The target is Sjogrens syndrome scleroderma autoantigen 1 from the Asgard group.

Target sequence: MMNERHDDSVKKMAELLRQGATMLAEACPQCGSPLLRVGEDIYCAKCNRRIVYEKSDRQKPAEGQVVKDILPELRETLIGKLDILKDVIGSETDTEALTRLANLMVLLLQALEKLEDMSR

Starting binder: GAEEFEEFDGLNDEEDLAQLAVILRQLLIALRLGDIERIERRTRRVIRLAEILNRRRRRRRAARARRAGNQ

Backbone model:
Amino acid sequence: MMNERHDDSVKKMAELLRQGATMLAEACPQCGSPLLRVGEDIYCAKCNRRIVYEKSDRQKPAEGQVVKDILPELRETLIGKLDILKDVIGSETDTEALTRLANLMVLLLQALEKLEDMSR
Amino acid sequence: GAEEFEEFDGLNDEEDLAQLAVILRQLLIALRLGDIERIERRTRRVIRLAEILNRRRRRRRAARARRAGNQ
Repeated sequence: MMNERHDDSVKKMAELLRQGATMLAEACPQCGSPLLRVGEDIYCAKCNRRIVYEKSDRQKPAEGQVVKDILPELRETLIGKLDILKDVIGSETDTEALTRLANLMVLLLQALEKLEDMSR
Repeated sequence: GAEEFEEFDGLNDEEDLAQLAVILRQLLIALRLGDIERIERRTRRVIRLAEILNRRRRRRRAARARRAGNQ
């Protein structure tokens, strides 16, 4: 059975999230994949192992600073998703699916605009 | 001065910013998973909360400007 690196890890991640795992903002120190919390454990789906990391400096951050720290990561993620959606829209022929994708793109851009306005 | 007052008054914004931080992380998760339904729902929550916070910031800036005679 072929084990494709990124496709397999994404499927495992999705399955764990459906089972109630919570995705963490931290990346795996070994492979850079998003970490998952499964019960009390922190887990990397790509490395398929438990990860231990320290969170003491993030336990009680100033809430405004936490939002400011998230914004660059969210912006980069949104830009990446918009780039992927551009390709999907180019190949999609179902009018209903195209409308859903376009509406989602508008919502994402609205959110980005409001968040950038907060930063000013 | 007024800058110290603004930082002390940030307690109300701090609760809303904490909620926004949670929603932003949830949106980030939904984006990485490609969960379109959750992406849409969480994006709408982000927009609503950000608008509330932006409206409060505009009111505070206008009040500060009136005190400084900048209006």

All structures and binding effects described here are predicted by computer rather than measured in a laboratory.

## Mutant 1

Q: Binder Ala18, in helix 2, grazes target Glu63, while Thr43, in helix 3, rests against target Leu107 and Leu108. What happens when both become Tyr?

A: Predicted affinity is far lower, and no reliable binding pose emerges. One or both rings may be too large for the available space.

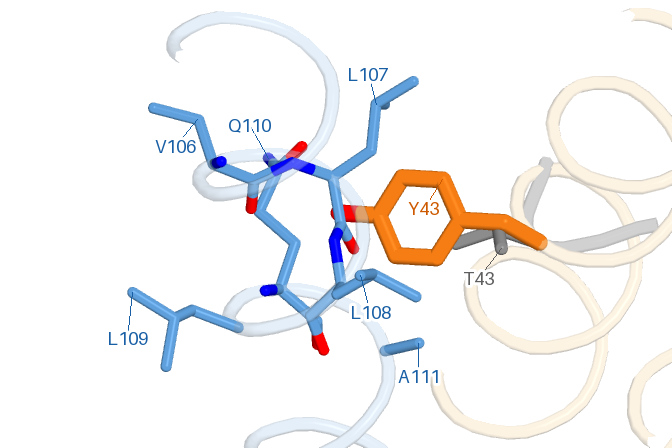
Thr43 to Tyr, overlaid on the earlier pose near target Leu107 and Leu108, with the old side chain gray, the new orange and the target blue. Here and below, any dashes link polar atoms that lie close in one sampled model; a bond that most other predictions lack is treated as absent in the text.

## Mutant 2

Q: Binder Asp9, in helix 1, has no consistent target contact. Does Asp9 to Phe matter?

A: The modelled interface improves, making this the current lead. The binder shifts, but Phe9 also lacks a steady partner, so its contacts do not explain the gain.

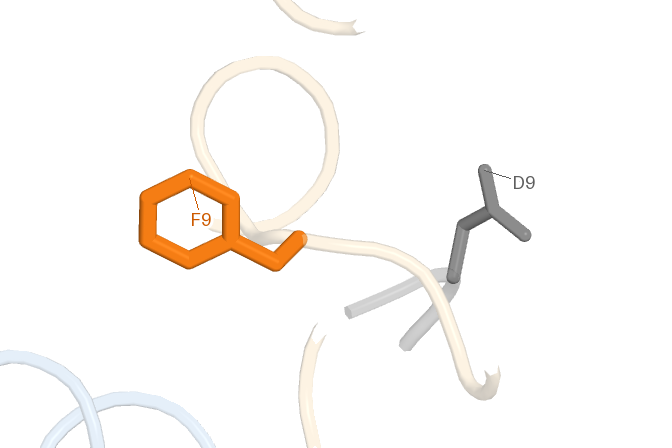
Asp9 to Phe, with the old binder overlaid on the new pose.

## Mutant 3

Q: Binder Leu31, in helix 2, touches target Thr77, Leu78 and Lys81. Binder Arg57, in helix 3, hydrogen-bonds to the target backbone at Asp117 and Met118. What do Leu31 to Met and Arg57 to Lys do?

A: Predicted affinity is about the same, so the lead stays. Despite a shifted pose, both keep their partners, and Lys57 adds a backbone bond to target Arg120. Preserving hydrophobicity and charge probably preserves their roles.

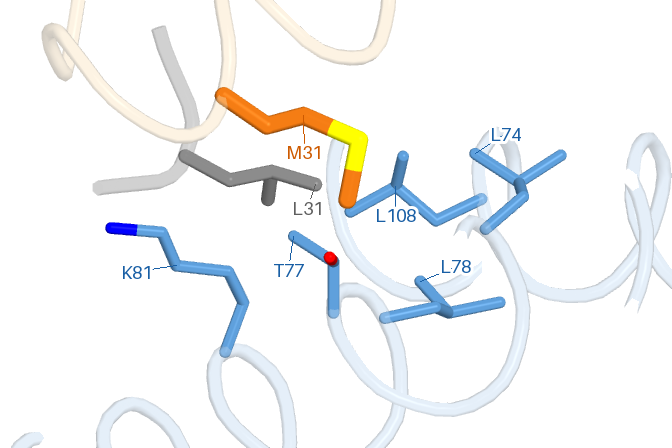
Leu31 to Met beside target Thr77, Leu78 and Lys81.

## Mutant 4

Q: Binder Arg32, in helix 2, forms a salt bridge with target Glu73, and binder Arg57 bonds to the target backbone. How about Arg32 to Gln with Arg57 to Tyr?

A: The modelled interface deteriorates, leaving the pose uncertain. Neutral Gln cannot form the salt bridge, a plausible cause, though either substitution could be responsible.

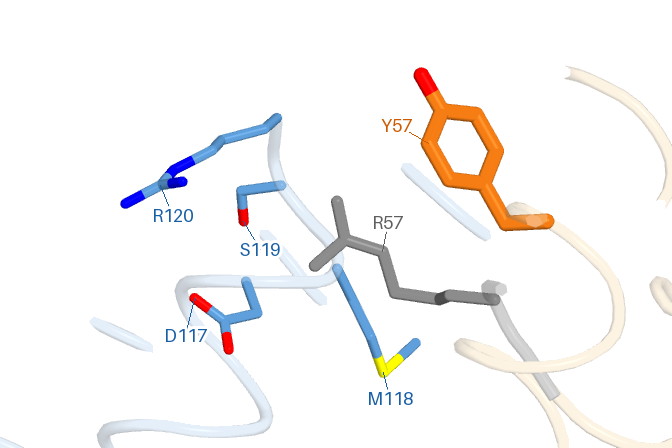
Arg57 to Tyr near target Asp117 and Met118.

## Mutant 5

Q: Binder Leu17, in helix 2, lies against target Glu63. What if Leu17 to Asn accompanies Arg57 to Tyr?

A: Predicted affinity is higher, and both substitutions enter the current lead. Asn17 touches target Glu63 and Gly64, while Tyr57 has no steady partner. Elsewhere, binder Phe5 gains target Leu71 and Ser119, and binder Glu6 forms a salt bridge with target Lys68, which may explain the gain. With Tyr57 tolerated here, losing Arg32 looks the likelier problem in mutant 4.

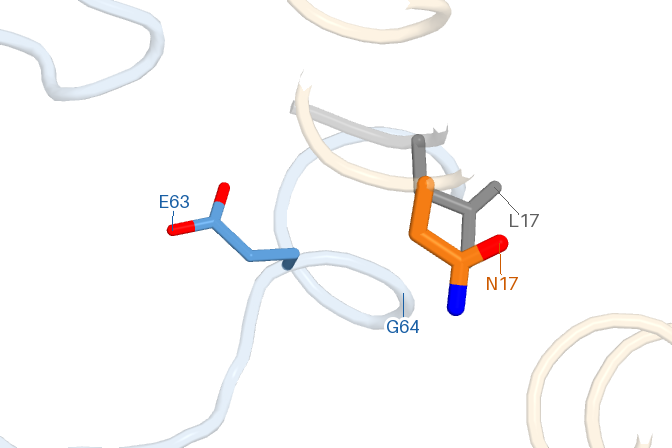
Leu17 to Asn beside target Glu63 and Gly64, overlaid in the new pose.

## Mutant 6

Q: Binder Ile23, in helix 2, makes no lasting target contact. What follows from Ile23 to Tyr?

A: The modelled interface deteriorates sharply, with no dependable pose. Target contacts offer no explanation, but the ring might disturb the binder's own packing.

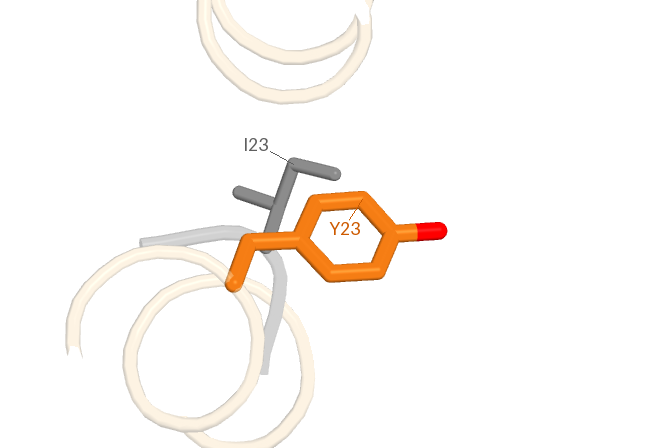
Ile23 to Tyr, with no target residue close enough to draw.

## Mutant 7

Q: Binder Phe5, in a loop, touches target Leu71, Met118 and Ser119, and binder Asn17 meets target Glu63 and Gly64. How do Phe5 to Tyr and Asn17 to Leu fare?

A: Predicted affinity is far lower, and the binder cannot be placed reliably. Removing Asn17 may undo the arrangement of mutant 5, although the added hydroxyl could also contribute.

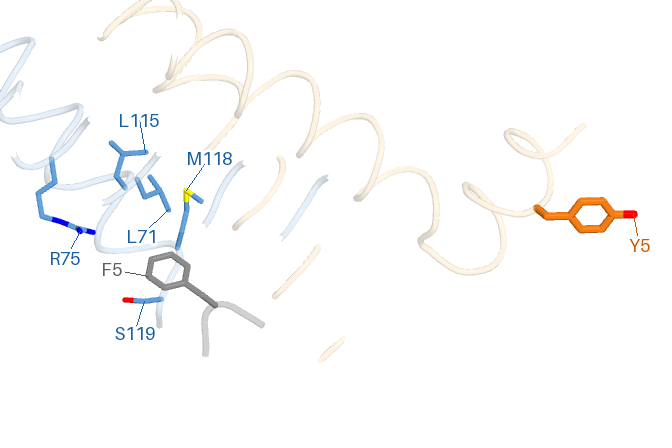
Phe5 to Tyr, overlaid on the earlier pose near target Leu71, Met118 and Ser119.

## Mutant 8

Q: Binder Phe5 and Phe8 (helix 1) both touch target Met118. In binder helix 2, Leu28 meets target Glu73, Leu74 and Thr77, while Ile29 has no steady partner. What comes of Phe5 to Arg, Phe8 to Tyr, Leu28 to Phe and Ile29 to Arg?

A: The modelled interface deteriorates greatly, and no clear pose remains. Charge at position 5 or bulk at 28 could spoil hydrophobic packing, but the four effects cannot be separated.

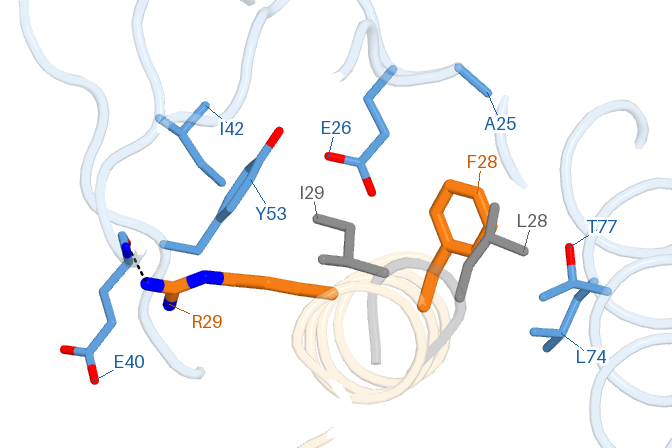
Leu28 to Phe and Ile29 to Arg, with target residues including Leu74 and Thr77.

## Mutant 9

Q: Binder Asn17 contacts target Glu63 and Gly64, whereas Leu33, in the same binder helix, has no regular partner. What about Asn17 to Leu with Leu33 to Ser?

A: Predicted affinity is much lower. Leu17 keeps both neighbours, but binder Phe5 loses target Leu71 and Ser119, and the binder's Glu6 salt bridge disappears. Asn17 may support these contacts indirectly in this lead.

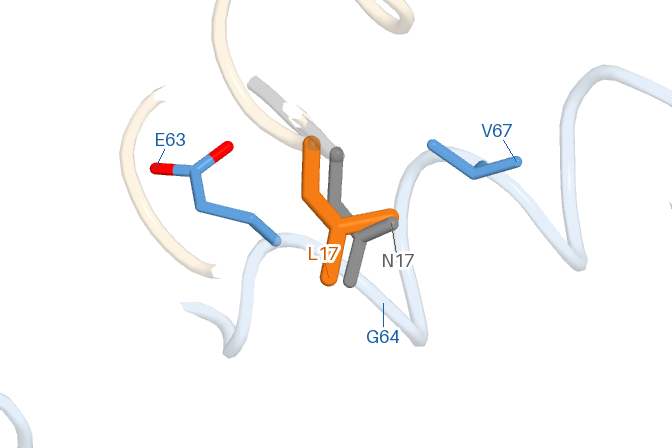
Asn17 to Leu near target Glu63, Gly64 and Val67, overlaid in the new pose.

## Mutant 10

Q: Binder loop residue Glu4 grazes target Ser119. Binder Ala18 and Arg25 touch target Glu63 and Ile70 respectively, and binder Leu31 has a backbone hydrogen bond with target Lys81. What do Glu4 to Ser, Ala18 to Ile, Arg25 to Ser and Leu31 to Phe produce?

A: Predicted affinity barely changes, and none is kept. In a shifted pose, Ile18 meets target Ala14, Leu17 and Arg18, and Ser25 meets target Pro34. Phe31 adds target Leu74 and Leu108 but loses the hydrogen bond. Gains and losses seem to cancel.

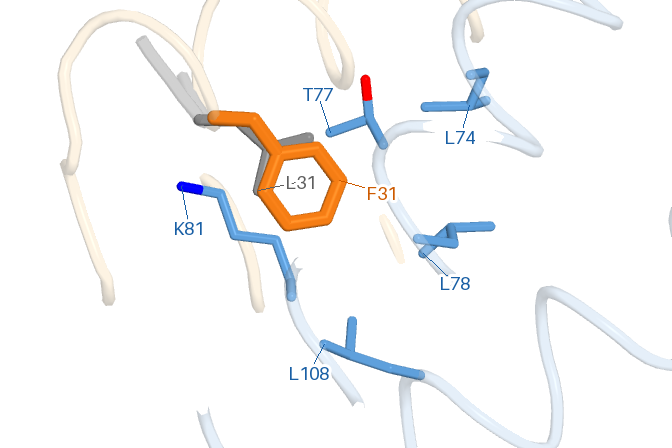
Leu31 to Phe among target Leu74, Lys81 and Leu108, overlaid in the new pose.

## Mutant 11

Q: Binder Phe8, Asn17 and Arg25 touch target Met118, Glu63 and Ile70 respectively. Binder Asn54, in helix 3, bonds to the backbone of target Lys114. How do Phe8 to Val, Asn17 to His, Arg25 to Tyr and Asn54 to Met compare?

A: The modelled interface is about as good, and the lead stands. The binder moves, and Tyr25 reaches a broad patch including target Met23, Pro34 and Ile70. The other three largely lose contact, probably offsetting that gain.

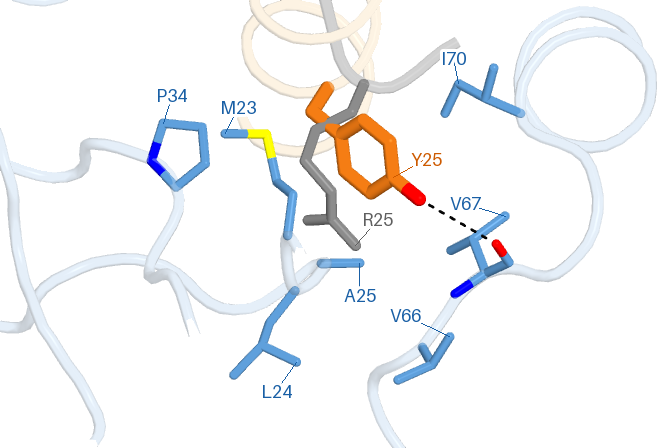
Arg25 to Tyr near target Met23, Pro34, Val67 and Ile70.

## Mutant 12

Q: Binder Leu33 lacks a steady target partner. What does Leu33 to Ser do alone?

A: Predicted affinity is essentially unchanged, so Leu33 stays. Ser33 also makes no lasting contact, which points to Leu17 as the likely liability in mutant 9.

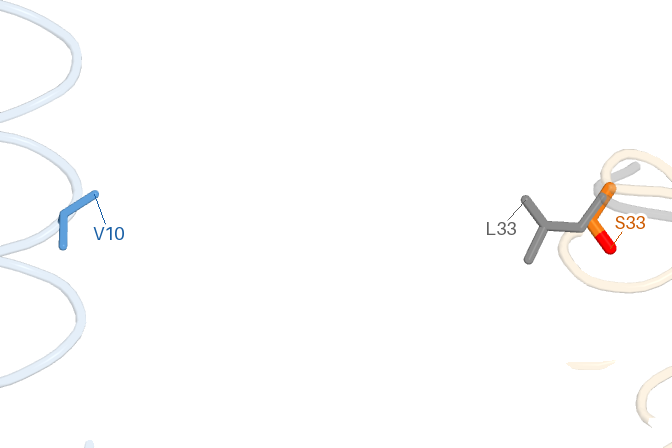
Leu33 to Ser, with target Val10.

## Mutant 13

Q: Binder Phe5 and Asn17 still touch target Leu71 and Glu63 respectively, while binder Gly10 (helix 1) and Asp13 (a loop) have no consistent partners. What happens with Phe5 to Tyr, Gly10 to Glu, Asp13 to Ser and Asn17 to Leu?

A: The modelled interface improves, and all four join the current lead. Tyr5 keeps the old ring's contacts, Leu17 only brushes the target, and binder Phe9 reaches target Leu71. Since Tyr5 with Leu17 fares poorly in mutant 7, Glu10, Ser13 or both apparently compensate, perhaps because Glu favors a helix more than Gly does.

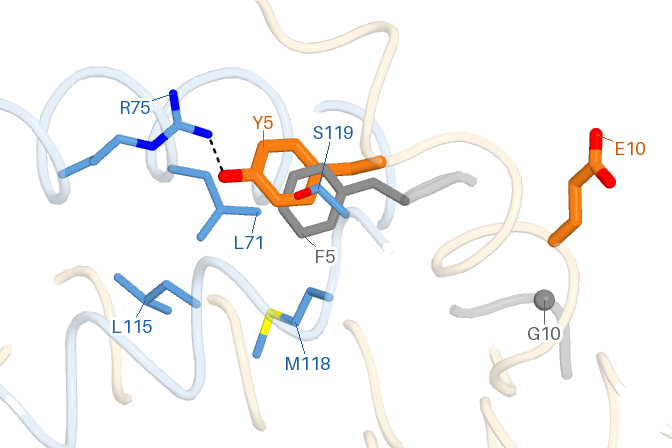
Phe5 to Tyr and Gly10 to Glu, with target Leu71, Arg75 and Met118.

## Mutant 14

Q: In binder helix 3, Ile47 sits against target Leu107, Gln110, Ala111 and Lys114, and Tyr57 now contacts target Arg120. What is the effect of Ile47 to Glu with Tyr57 to Gln?

A: Predicted affinity is far lower, without a trustworthy pose. Burying a charge beside target Leu107 and Ala111 is probably costly, though losing Tyr57 may also matter.

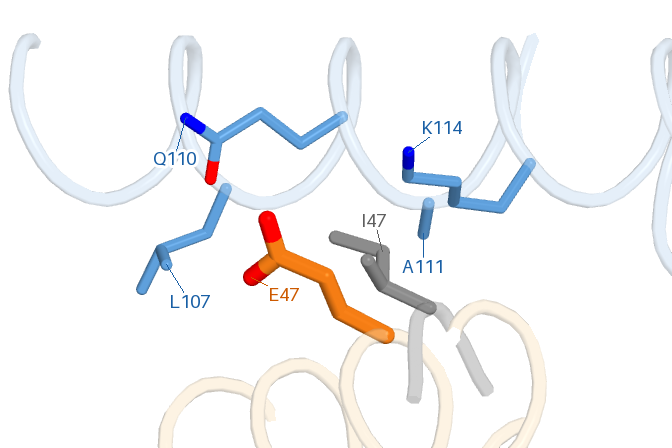
Ile47 to Glu beside target Leu107, Gln110, Ala111 and Lys114.

## Mutant 15

Q: Binder Phe8, Leu28, Asn54 and Tyr57 contact target Met118, Leu74, Lys114 and Arg120 respectively. What results from Phe8 to Tyr, Leu28 to Arg, Asn54 to Trp and Tyr57 to Ile?

A: The modelled interface deteriorates severely, and the pose is unresolved. Arg28 may suit target Leu74 poorly, and hydrogen bonds from binder positions 54 and 57 may be lost, but no single cause is isolated.

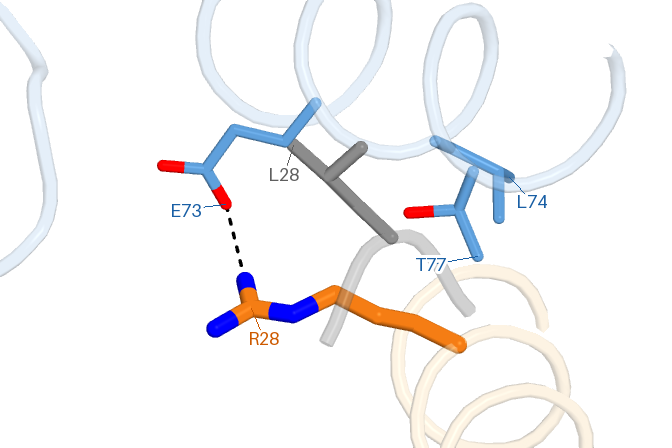
Leu28 to Arg near target Glu73, Leu74 and Thr77.

## Mutant 16

Q: Binder Ala21 (helix 2) touches target Val66, and binder Ala50 (helix 3) touches target Lys114. How do Ala21 to Val and Ala50 to Arg perform?

A: Predicted affinity is lower. Val21 adds target Ala25 and Arg50 forms a salt bridge with target Asp117, but the pose shifts and binder Tyr5 and Phe9 lose target Leu71. The larger side chains may displace better packing.

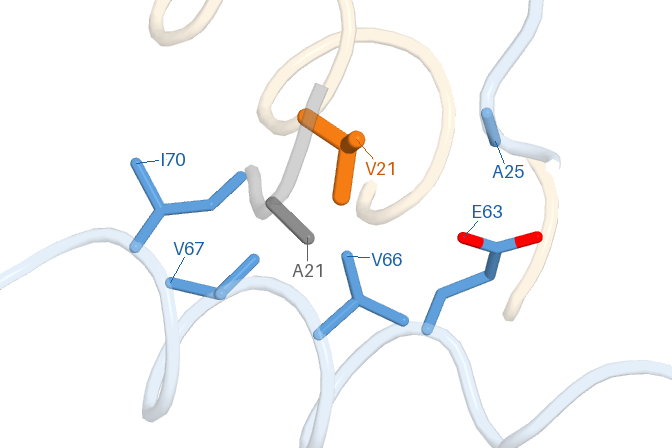
Ala21 to Val near target Ala25 and Val66.

## Mutant 17

Q: Binder Leu33 has no steady partner, while Ile47 meets target Leu107, Gln110, Ala111 and Lys114. What about Leu33 to Ser with Ile47 to Thr?

A: Predicted affinity is higher, and this becomes the current lead. Ser33 remains unengaged and Thr47 only skims the target, while binder Glu14 gains a hydrogen bond to the backbone of target Glu63. Ser33 is neutral in an earlier lead, so the smaller, uncharged Thr47 is the likelier contributor, perhaps by letting the binder settle differently.

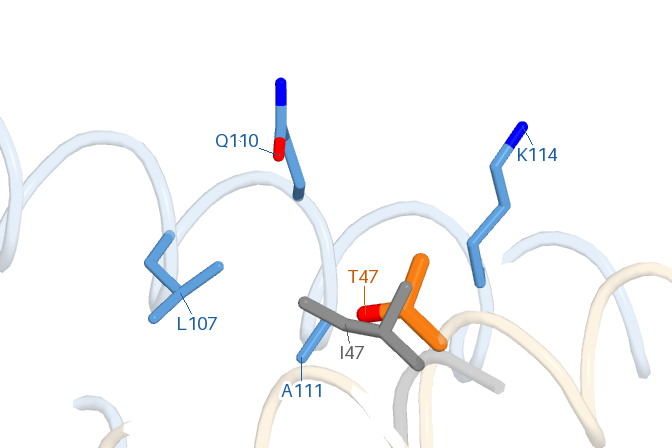
Ile47 to Thr beside target Gln110, Ala111 and Lys114.

## What the target wants

Mutant 17 is the best design overall, with far higher predicted affinity than the start.

Final binder: GAEEYEEFFELNSEEDLAQLAVILRQLLIALRSGDIERIERRTRRVTRLAEILNRRYRRRRAARARRAGNQ

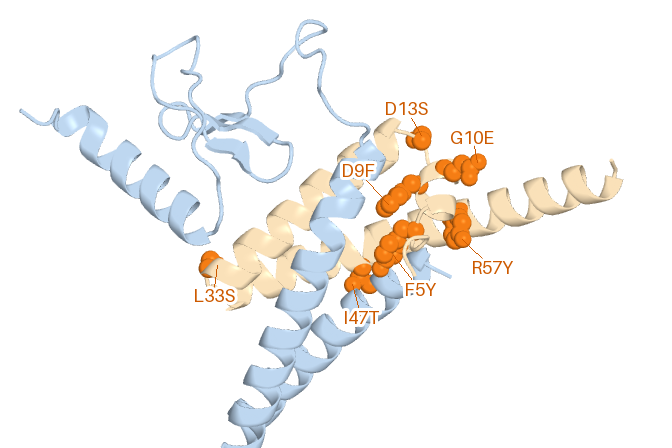
The final complex, with the target pale blue, the binder pale orange and side chains that differ from the start as orange spheres.

The predictions favor a hydrophobic binder face, with Leu20, Leu24, Leu27, Leu28 and Leu31 lying along target Val67, Leu71, Leu74 and Leu78. Met also appears acceptable at 31. Aromatic rings at binder positions 5, 8 and 9 extend this packing over target Val67, Leu71 and Met118. Around it, binder Glu6, Arg32 and Glu51 form salt bridges with target Lys68, Glu73 and Lys114, while binder Glu14, Asn54 and Arg61 bond to the target backbone.

The predictions also favor small side chains at binder positions 21, 43, 47 and 50. They argue against Tyr at 23 and, less certainly because those substitutions come in groups, against charge at 28 or 47 and the loss of Arg32. Whether Asn or Leu suits position 17 appears to depend on the rest of the binder.